# Side-chain changes in a minibinder against a Nitrospirales signal transduction protein

The target is a signal transduction protein from Nitrospirales.

Target sequence: MVRVEQLMTRELACVEFTQAVSVAANMMRIRKIGSLLVKRGDELVGIVTESDIVRKVVAFHFPSEFIQVGDIMSSPIVSIDESDSIFEAAGIMQAAHTRHLVVGNESHVFGMLSVRDLLSPVAKDEL

Starting binder sequence: PPPAPTANQIRDLIDEVPPTDAFFDALKGFLRAYSAAGSSEGKNALAREFGARLAELIEEERQ

In silico complex, binder last:
Amino acid sequence: MVRVEQLMTRELACVEFTQAVSVAANMMRIRKIGSLLVKRGDELVGIVTESDIVRKVVAFHFPSEFIQVGDIMSSPIVSIDESDSIFEAAGIMQAAHTRHLVVGNESHVFGMLSVRDLLSPVAKDEL
Amino acid sequence: PPPAPTANQIRDLIDEVPPTDAFFDALKGFLRAYSAAGSSEGKNALAREFGARLAELIEEERQ
């Protein structure tokens, strides 16, 4: 059985909940990642994604420099244990209507798992 | 038979489908069947079927 820890993204990037969406977008671009952890000080409070930015900011022609990440983030976080199966992960994503999970908890984050990450075994088999 | 879609082609489609119950039902079914398949031909057929299902869901969203 394929476990979450086998497919999760371990490179994590964080943004403060009061930072501008433009800062978050630039961080996503530079790091080539589609989501960021959102923090309030040391506390993990949410996830912001490229989809959030497109659907909640760009689609409405809002100036991204004046919208805070906390205003558009997904909150509260939805998490899963690193030892759980990818099938459990898909079930949790379904129940929460989300494409991203935090692996771990608010106190200790091991990674992040996306719907795209679930397809990694398919990519390997194509060879 | 036609070549199976690549993982990148499936990933492109998956980004366009909203996270609905229909999407996750298809995804869970695909992941289970793919992991149980014993042959490359079986896996390729599953990938084609999943890709077709994603395309169908995208078209339904546009309507």
């Amino acid at each position: 059985m394929v476990r979450v820890e086998q497919l999760m993204t371990r490179e994590l990037a964080c943004v403060e909940f009061t930072q501008a969406v433009s800062v978050a977008a630039n961080m996503m671009r530079i790091r080539k990642i589609g989501s960021l952890l959102v923090k309030r000080g040391d506390e993990l409070v949410g996830i912001v994604t490229e989809s959030d930015i497109v659907r909640k900011v760009v689609a409405f022609h809002f100036p991204s420099e004046f919208i805070q990440v906390g205003d558009i983030m997904s909150s509260p976080i939805v998490s899963i244990d690193e030892s759980d199966s990818i099938f459990e992960a898909a079930g949790i994503m379904q129940a929460a209507h989300t494409r991203h999970l935090v692996v771990g908890n608010e106190s200790h984050v091991f990674g992040m798992l996306s719907v795209r990450d679930l397809l990694s075994p398919v990519a390997k088999d194509e060879l | 038979p036609p070549p199976a879609p690549t993982a990148n082609q499936i990933r492109d489609l998956i980004d366009e489908v909203p996270p609905t119950d229909a999407f996750f039902d298809a995804l869970k079914g695909f992941l289970r069947a793919y992991s149980a398949a014993g042959s490359s031909e079986g896996k390729n057929a599953l990938a084609r079927e999943f890709g077709a299902r994603l395309a169908e869901l995208i078209e339904e969203e546009r309507q």

All structures and binding effects described here are computed rather than measured.

## P19W

The P19W mutant is predicted to bind more weakly than the starting design, which remains the parent sequence. Binder P19, in the loop between helices 1 and 2, rests against target H97 and R99. Tryptophan trades H97 for target V115, while binder F24 loses V115 and binder D15 loses its salt bridge to R99. The large ring probably intrudes on its neighbours' space.

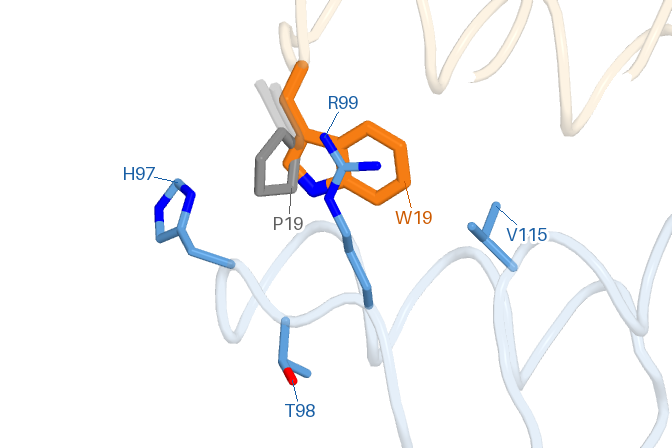
P19W beside target H97, T98, R99 and V115, with the old side chain gray, the new one orange and the target's residues blue. Here and below, any dashes link polar atoms that lie close in one sampled model; the text goes by what most predictions agree on, which may be fewer bonds.

## R32P

The R32P change is predicted to be harmful. Both arginine and proline touch target F87 from helix 2, but the mutant loses the hydrogen bond from binder D21 to target Q94 and the packing of binder Y34 against target D125. Proline lacks the backbone hydrogen that a helix needs, so a distortion may spread in both directions.

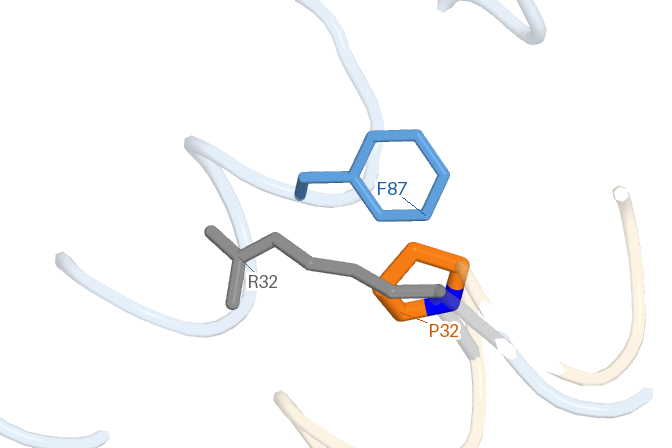
R32P shown with target F87.

## F24L

With F24L, the modelled interface deteriorates sharply. Binder F24 projects from helix 2 onto target M93, Q94 and V115, whereas the mutant cannot be placed reliably on the target. Leucine is also hydrophobic, which suggests that this patch needs the reach or flat face of the aromatic ring.

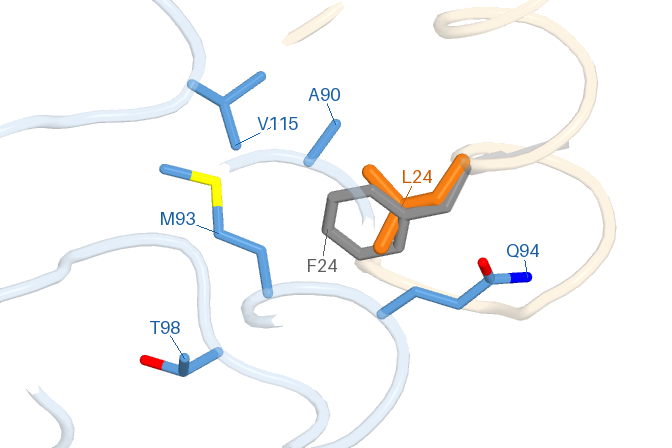
F24L among target A90, M93, Q94, T98 and V115.

## I14K

The I14K mutant is predicted to bind far worse. In helix 1, binder I14 lies against target V115 and L119, and its backbone forms a hydrogen bond with target R99. No dependable arrangement emerges for the lysine mutant. A likely cause is the cost of burying a positive charge on a nonpolar patch flanked by target R99 and R116.

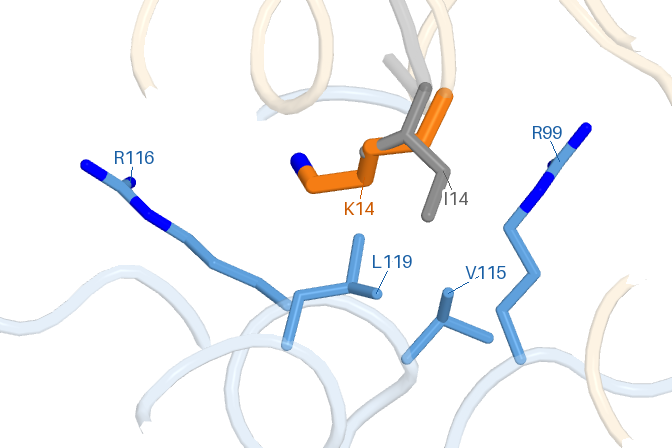
I14K with target R99, V115, R116 and L119.

## K28F

Weaker binding is predicted for K28F. Binder K28, in helix 2, touches target A90 and donates a hydrogen bond to target Q94. Phenylalanine keeps A90 and adds target F87, and binder F30 gains target L119, but the bond to Q94 disappears. The added nonpolar contact apparently cannot replace a flexible side chain with a polar tip.

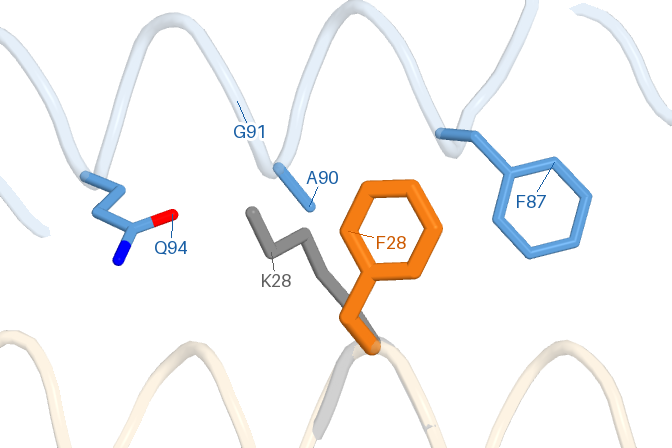
K28F beside target F87, A90, G91 and Q94.

## K28W

The K28W change is predicted to be very harmful. Tryptophan touches target F87 and A90, and binder F30 again reaches target L119. This time position 28 retains a hydrogen bond to target Q94, but binder D25 loses its own. Both aromatic mutants thus cost Q94 a partner, suggesting that bulky rings here upset the polar arrangement around it.

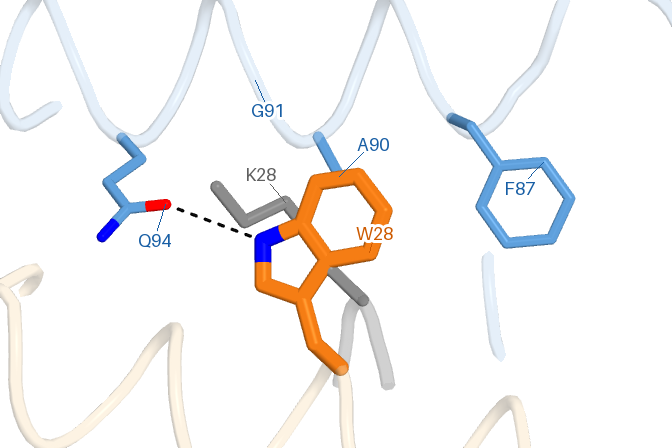
K28W beside target F87, A90, G91 and Q94.

## D15P

The modelled interface deteriorates with D15P. Binder D15, in helix 1, forms salt bridges with target R99 and R116. Proline gives up both, and the gains do not compensate: a backbone hydrogen bond to target R55, a salt bridge from binder D12 to R116, and contact between binder F30 and target L119. The missing charge, strain in the helix or both may be responsible.

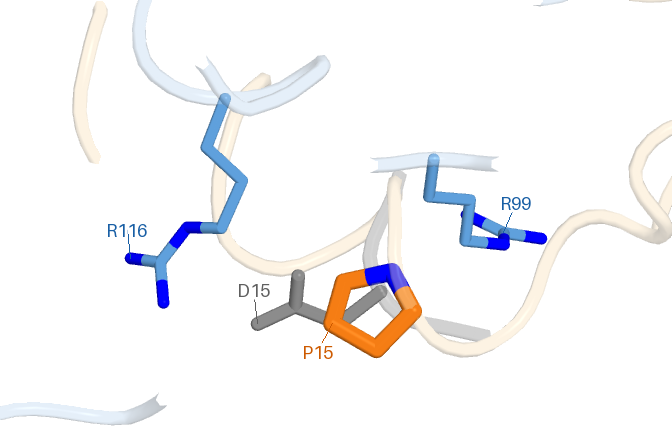
D15P with target R99 and R116.

## Y34V

The Y34V mutant is predicted to bind worse than the parent sequence. From helix 2, binder Y34 covers target V122 and D125 and forms a hydrogen bond with D125. Valine only grazes V122, and the salt bridge from binder K43 in helix 3 to D125 also goes, although binder F30 gains target L119. Short and lacking a hydroxyl, valine seems unable to serve this partly nonpolar, partly acidic surface.

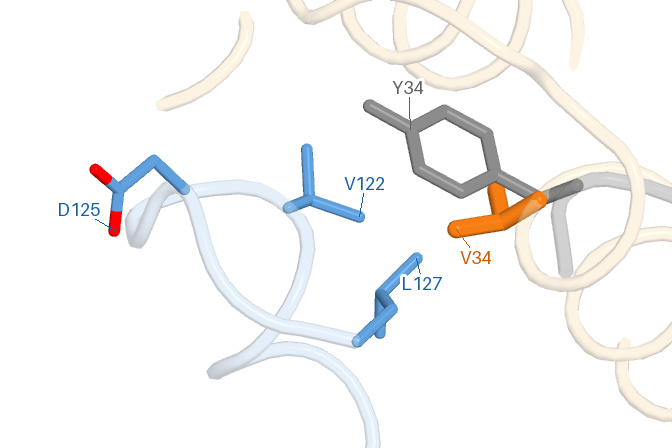
Y34V near target V122, D125 and L127.

## L31F

For L31F, the prediction is weaker binding. Binder L31, in helix 2, sits against target F87 and L118. Phenylalanine keeps both and adds target L119, while the backbone of binder A7 loses its hydrogen bond to target E126. The larger side chain may overfill a space that leucine already fits, so touching more residues need not help.

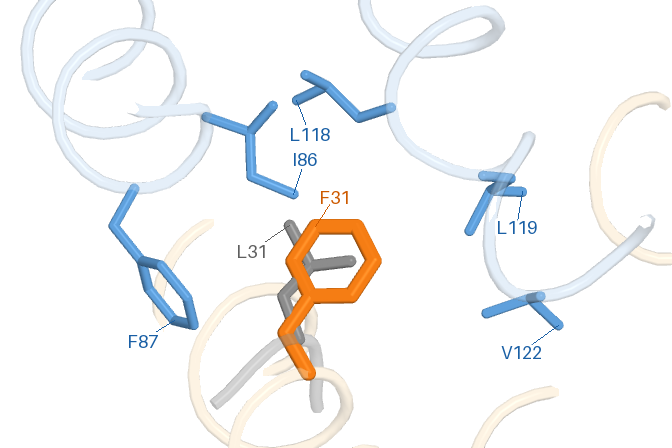
L31F among target I86, F87, L118, L119 and V122.

## F24V

The F24V mutant is predicted to bind much more weakly. It removes the helix 2 ring that meets target M93, Q94 and V115, and its position on the target is too uncertain for new contacts to be assigned. Valine and leucine fare alike here, strengthening the inference that a smaller aliphatic group cannot stand in for phenylalanine.

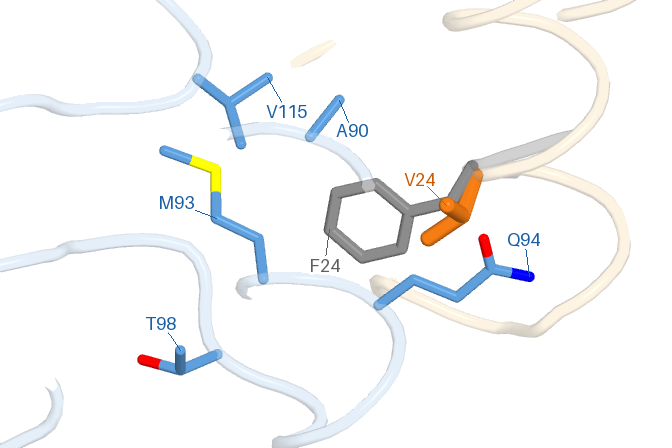
F24V laid onto the pose of the parent sequence, with target A90, M93, Q94, T98 and V115.

## F30V

The F30V change is predicted to be harmful. Binder F30, in helix 2, leans on target V122, whereas valine merely brushes target L119. Binder L27 gains L119, and binder Y34 gains packing and a hydrogen bond at target P121. However, the links from binder A7 to target E126 and from binder K43 to target D125 break. The binder seems to settle differently without the ring.

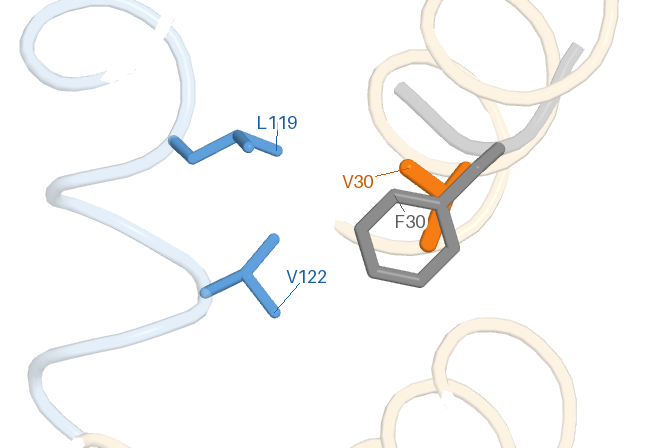
F30V with target L119 and V122.

## F30I

With F30I, the modelled interface deteriorates. Isoleucine makes only glancing contact with target L119 and V122. Binder L27 and Y34 make the same gains as with valine, but Y34 lets go of target D125 and binder A7 loses target E126. Both results suggest that short, branched side chains cannot reach V122 as the ring does, and that the neighbours' adjustments are a poor substitute.

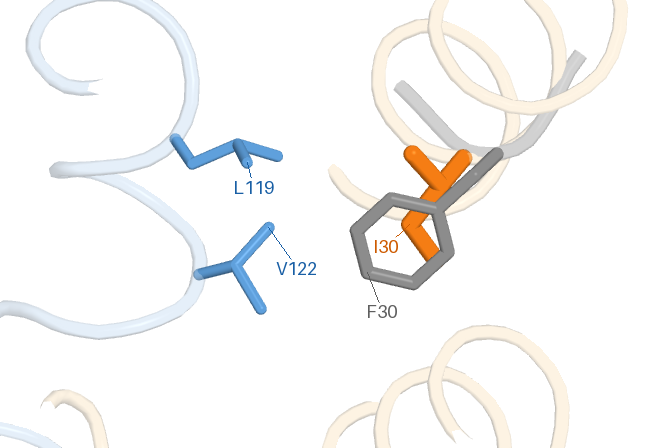
F30I with target L119 and V122.

## T6N

The T6N change is predicted to be harmless but brings no advantage, so the parent sequence stays. In the loop before helix 1, either residue only skims target E126. Binder F30 gains target L119, and binder A7 loses its backbone hydrogen bond to E126. This peripheral position appears to accept either small polar side chain.

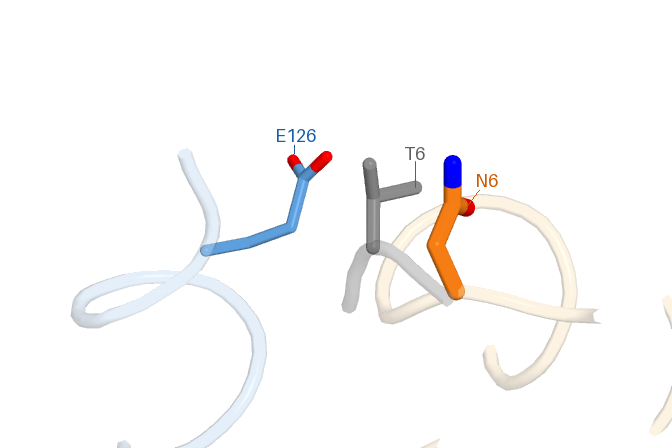
T6N next to target E126.

## I10L

The I10L mutant is predicted to bind much more tightly and becomes the parent sequence. Position 10, in helix 1, has only marginal contact with target L119 before and after, so its own contacts do not explain the gain.

Elsewhere, binder T6 now rests against target E126, binder R11 forms a hydrogen bond with target S120, and binder F30 reaches L119, while binder D15 loses its salt bridge to target R99. Leucine branches farther from the backbone than isoleucine and generally suits helices better, so it may help helix 1 seat against the target. The F30 contact is unlikely to suffice alone, since several poorer mutants also have it.

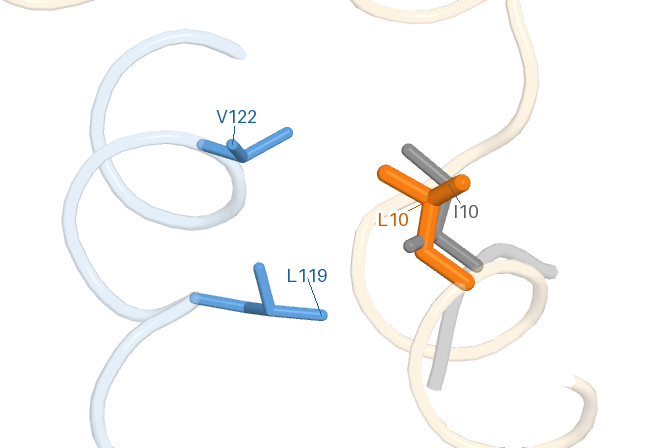
I10L with target L119 and V122.

## D12E

Added to the new parent sequence, D12E leaves predicted binding about the same and is not kept. Aspartate and glutamate both sit at the edge of contact with target R116 from helix 1. The charge is conserved, and the extra length finds no new partner.

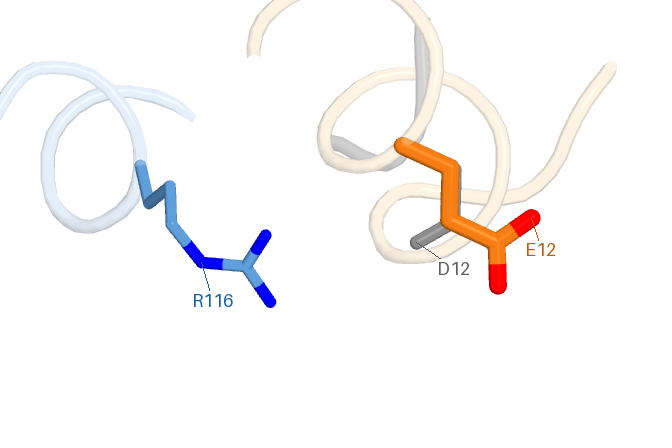
D12E beside target R116.

## I14M

The modelled interface improves with I14M, which joins I10L in the parent sequence. Methionine preserves the contacts with target V115 and L119 and the backbone hydrogen bond to target R99. Along helix 1, binder L10 now settles against L119, and binder D12 forms a salt bridge with target R116. Flexible like lysine but uncharged, methionine may mould to the nonpolar patch and let these neighbours approach.

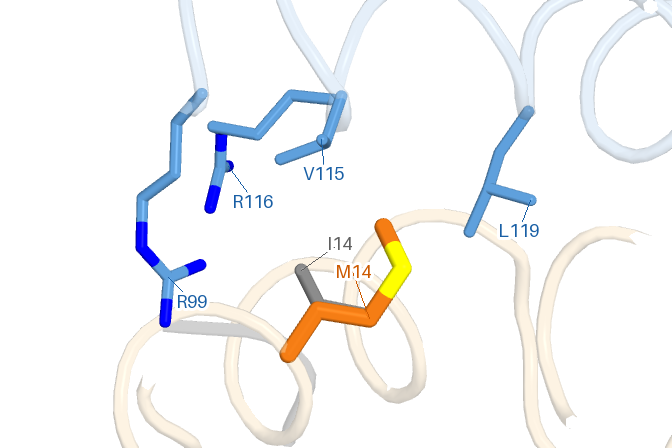
I14M among target R99, V115, R116 and L119.

## A7D

The A7D mutant is predicted to bind worse than the I10L/I14M parent sequence. Binder A7, early in helix 1, fits against target V122 and A123, with a backbone hydrogen bond to target E126. Aspartate retains only A123, and binder Y34 loses its hydrogen bond to target D125. A carboxylate probably suits neither the snug nonpolar site nor the acidic target residues nearby.

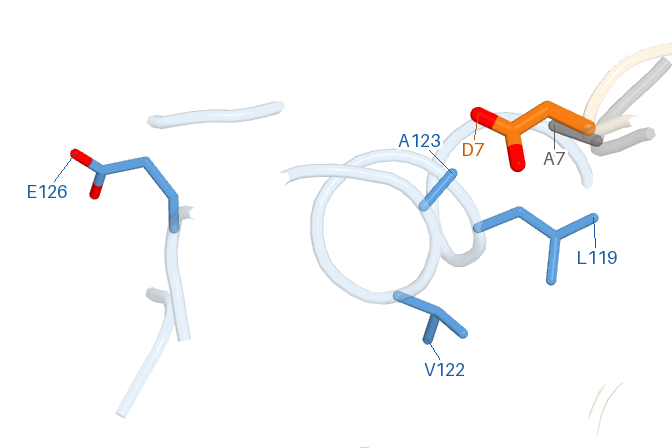
A7D near target L119, V122, A123 and E126.

## L27R

Far weaker binding is predicted for L27R. Binder L27, in helix 2, only lightly touches target V115, L118 and L119, yet the arginine mutant has no trustworthy placement on the target. The position faces a hydrophobic surface, where a long charged group would probably be crowded and deprived of water. Light contact therefore does not mean that a position is free to vary.

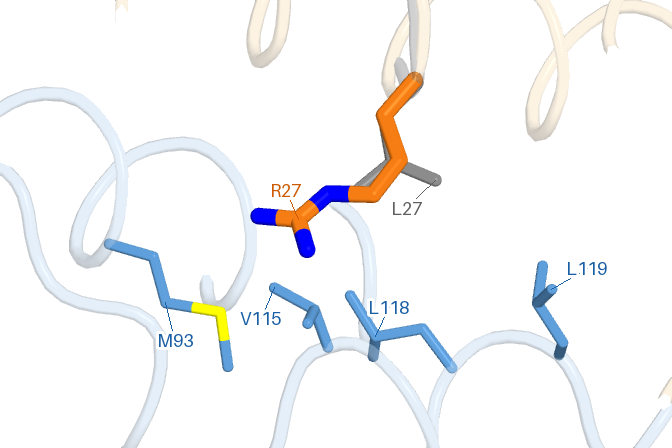
L27R laid onto the pose of the parent sequence, with target M93, V115, L118 and L119.

## E16G

The E16G change is predicted to be neutral and is not carried forward. Neither glutamate nor glycine makes a lasting contact with the target from this position at the end of helix 1. Glycine often weakens helices, but may cost little where the chain is about to enter a loop.

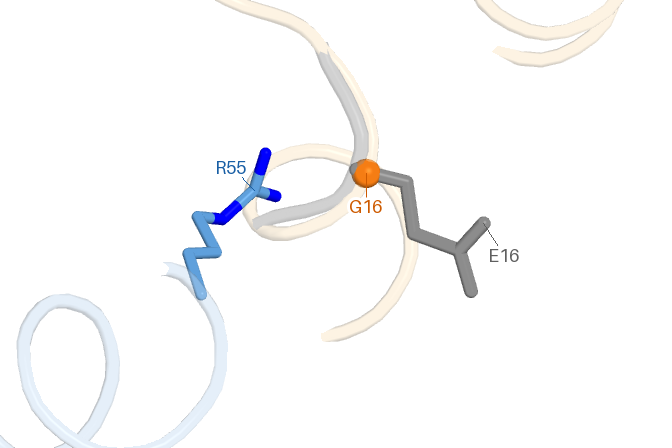
E16G shown with target R55.

## I10L/I14M

The best design overall carries I10L/I14M. Its interface is modelled with confidence, and it is predicted to bind far better than the starting design.

Final binder sequence: PPPAPTANQLRDLMDEVPPTDAFFDALKGFLRAYSAAGSSEGKNALAREFGARLAELIEEERQ

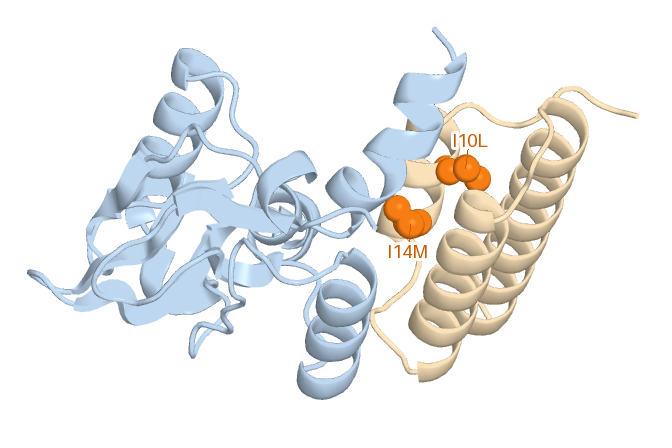
The whole final complex, with the target pale blue, the binder pale orange and the I10L/I14M side chains as orange spheres.

The predictions favor a closely fitted hydrophobic centre over target V115, L118, L119 and V122. On binder helix 1, this means small alanine at 7, leucine at 10 and methionine at 14. On helix 2, it means phenylalanine at 24 and 30 and leucine at 27 and 31, with positions 24 and 27 especially sensitive to the changes tried.

Around that centre, they favor polar partners for the target's polar groups. Acidic binder residues 12 and 15 pair with target R116, and binder R11 bonds to target S120. Binder D21, D25 and K28 surround target Q94, while binder Y34 and K43 hold target D125.

The binder changes to avoid, according to the predictions, are charges facing the nonpolar surface at 7, 14 or 27, smaller aliphatic replacements for the rings at 24, 30 or 34, bulky aromatics at 19, 28 or 31, and proline at helical positions 15 or 32.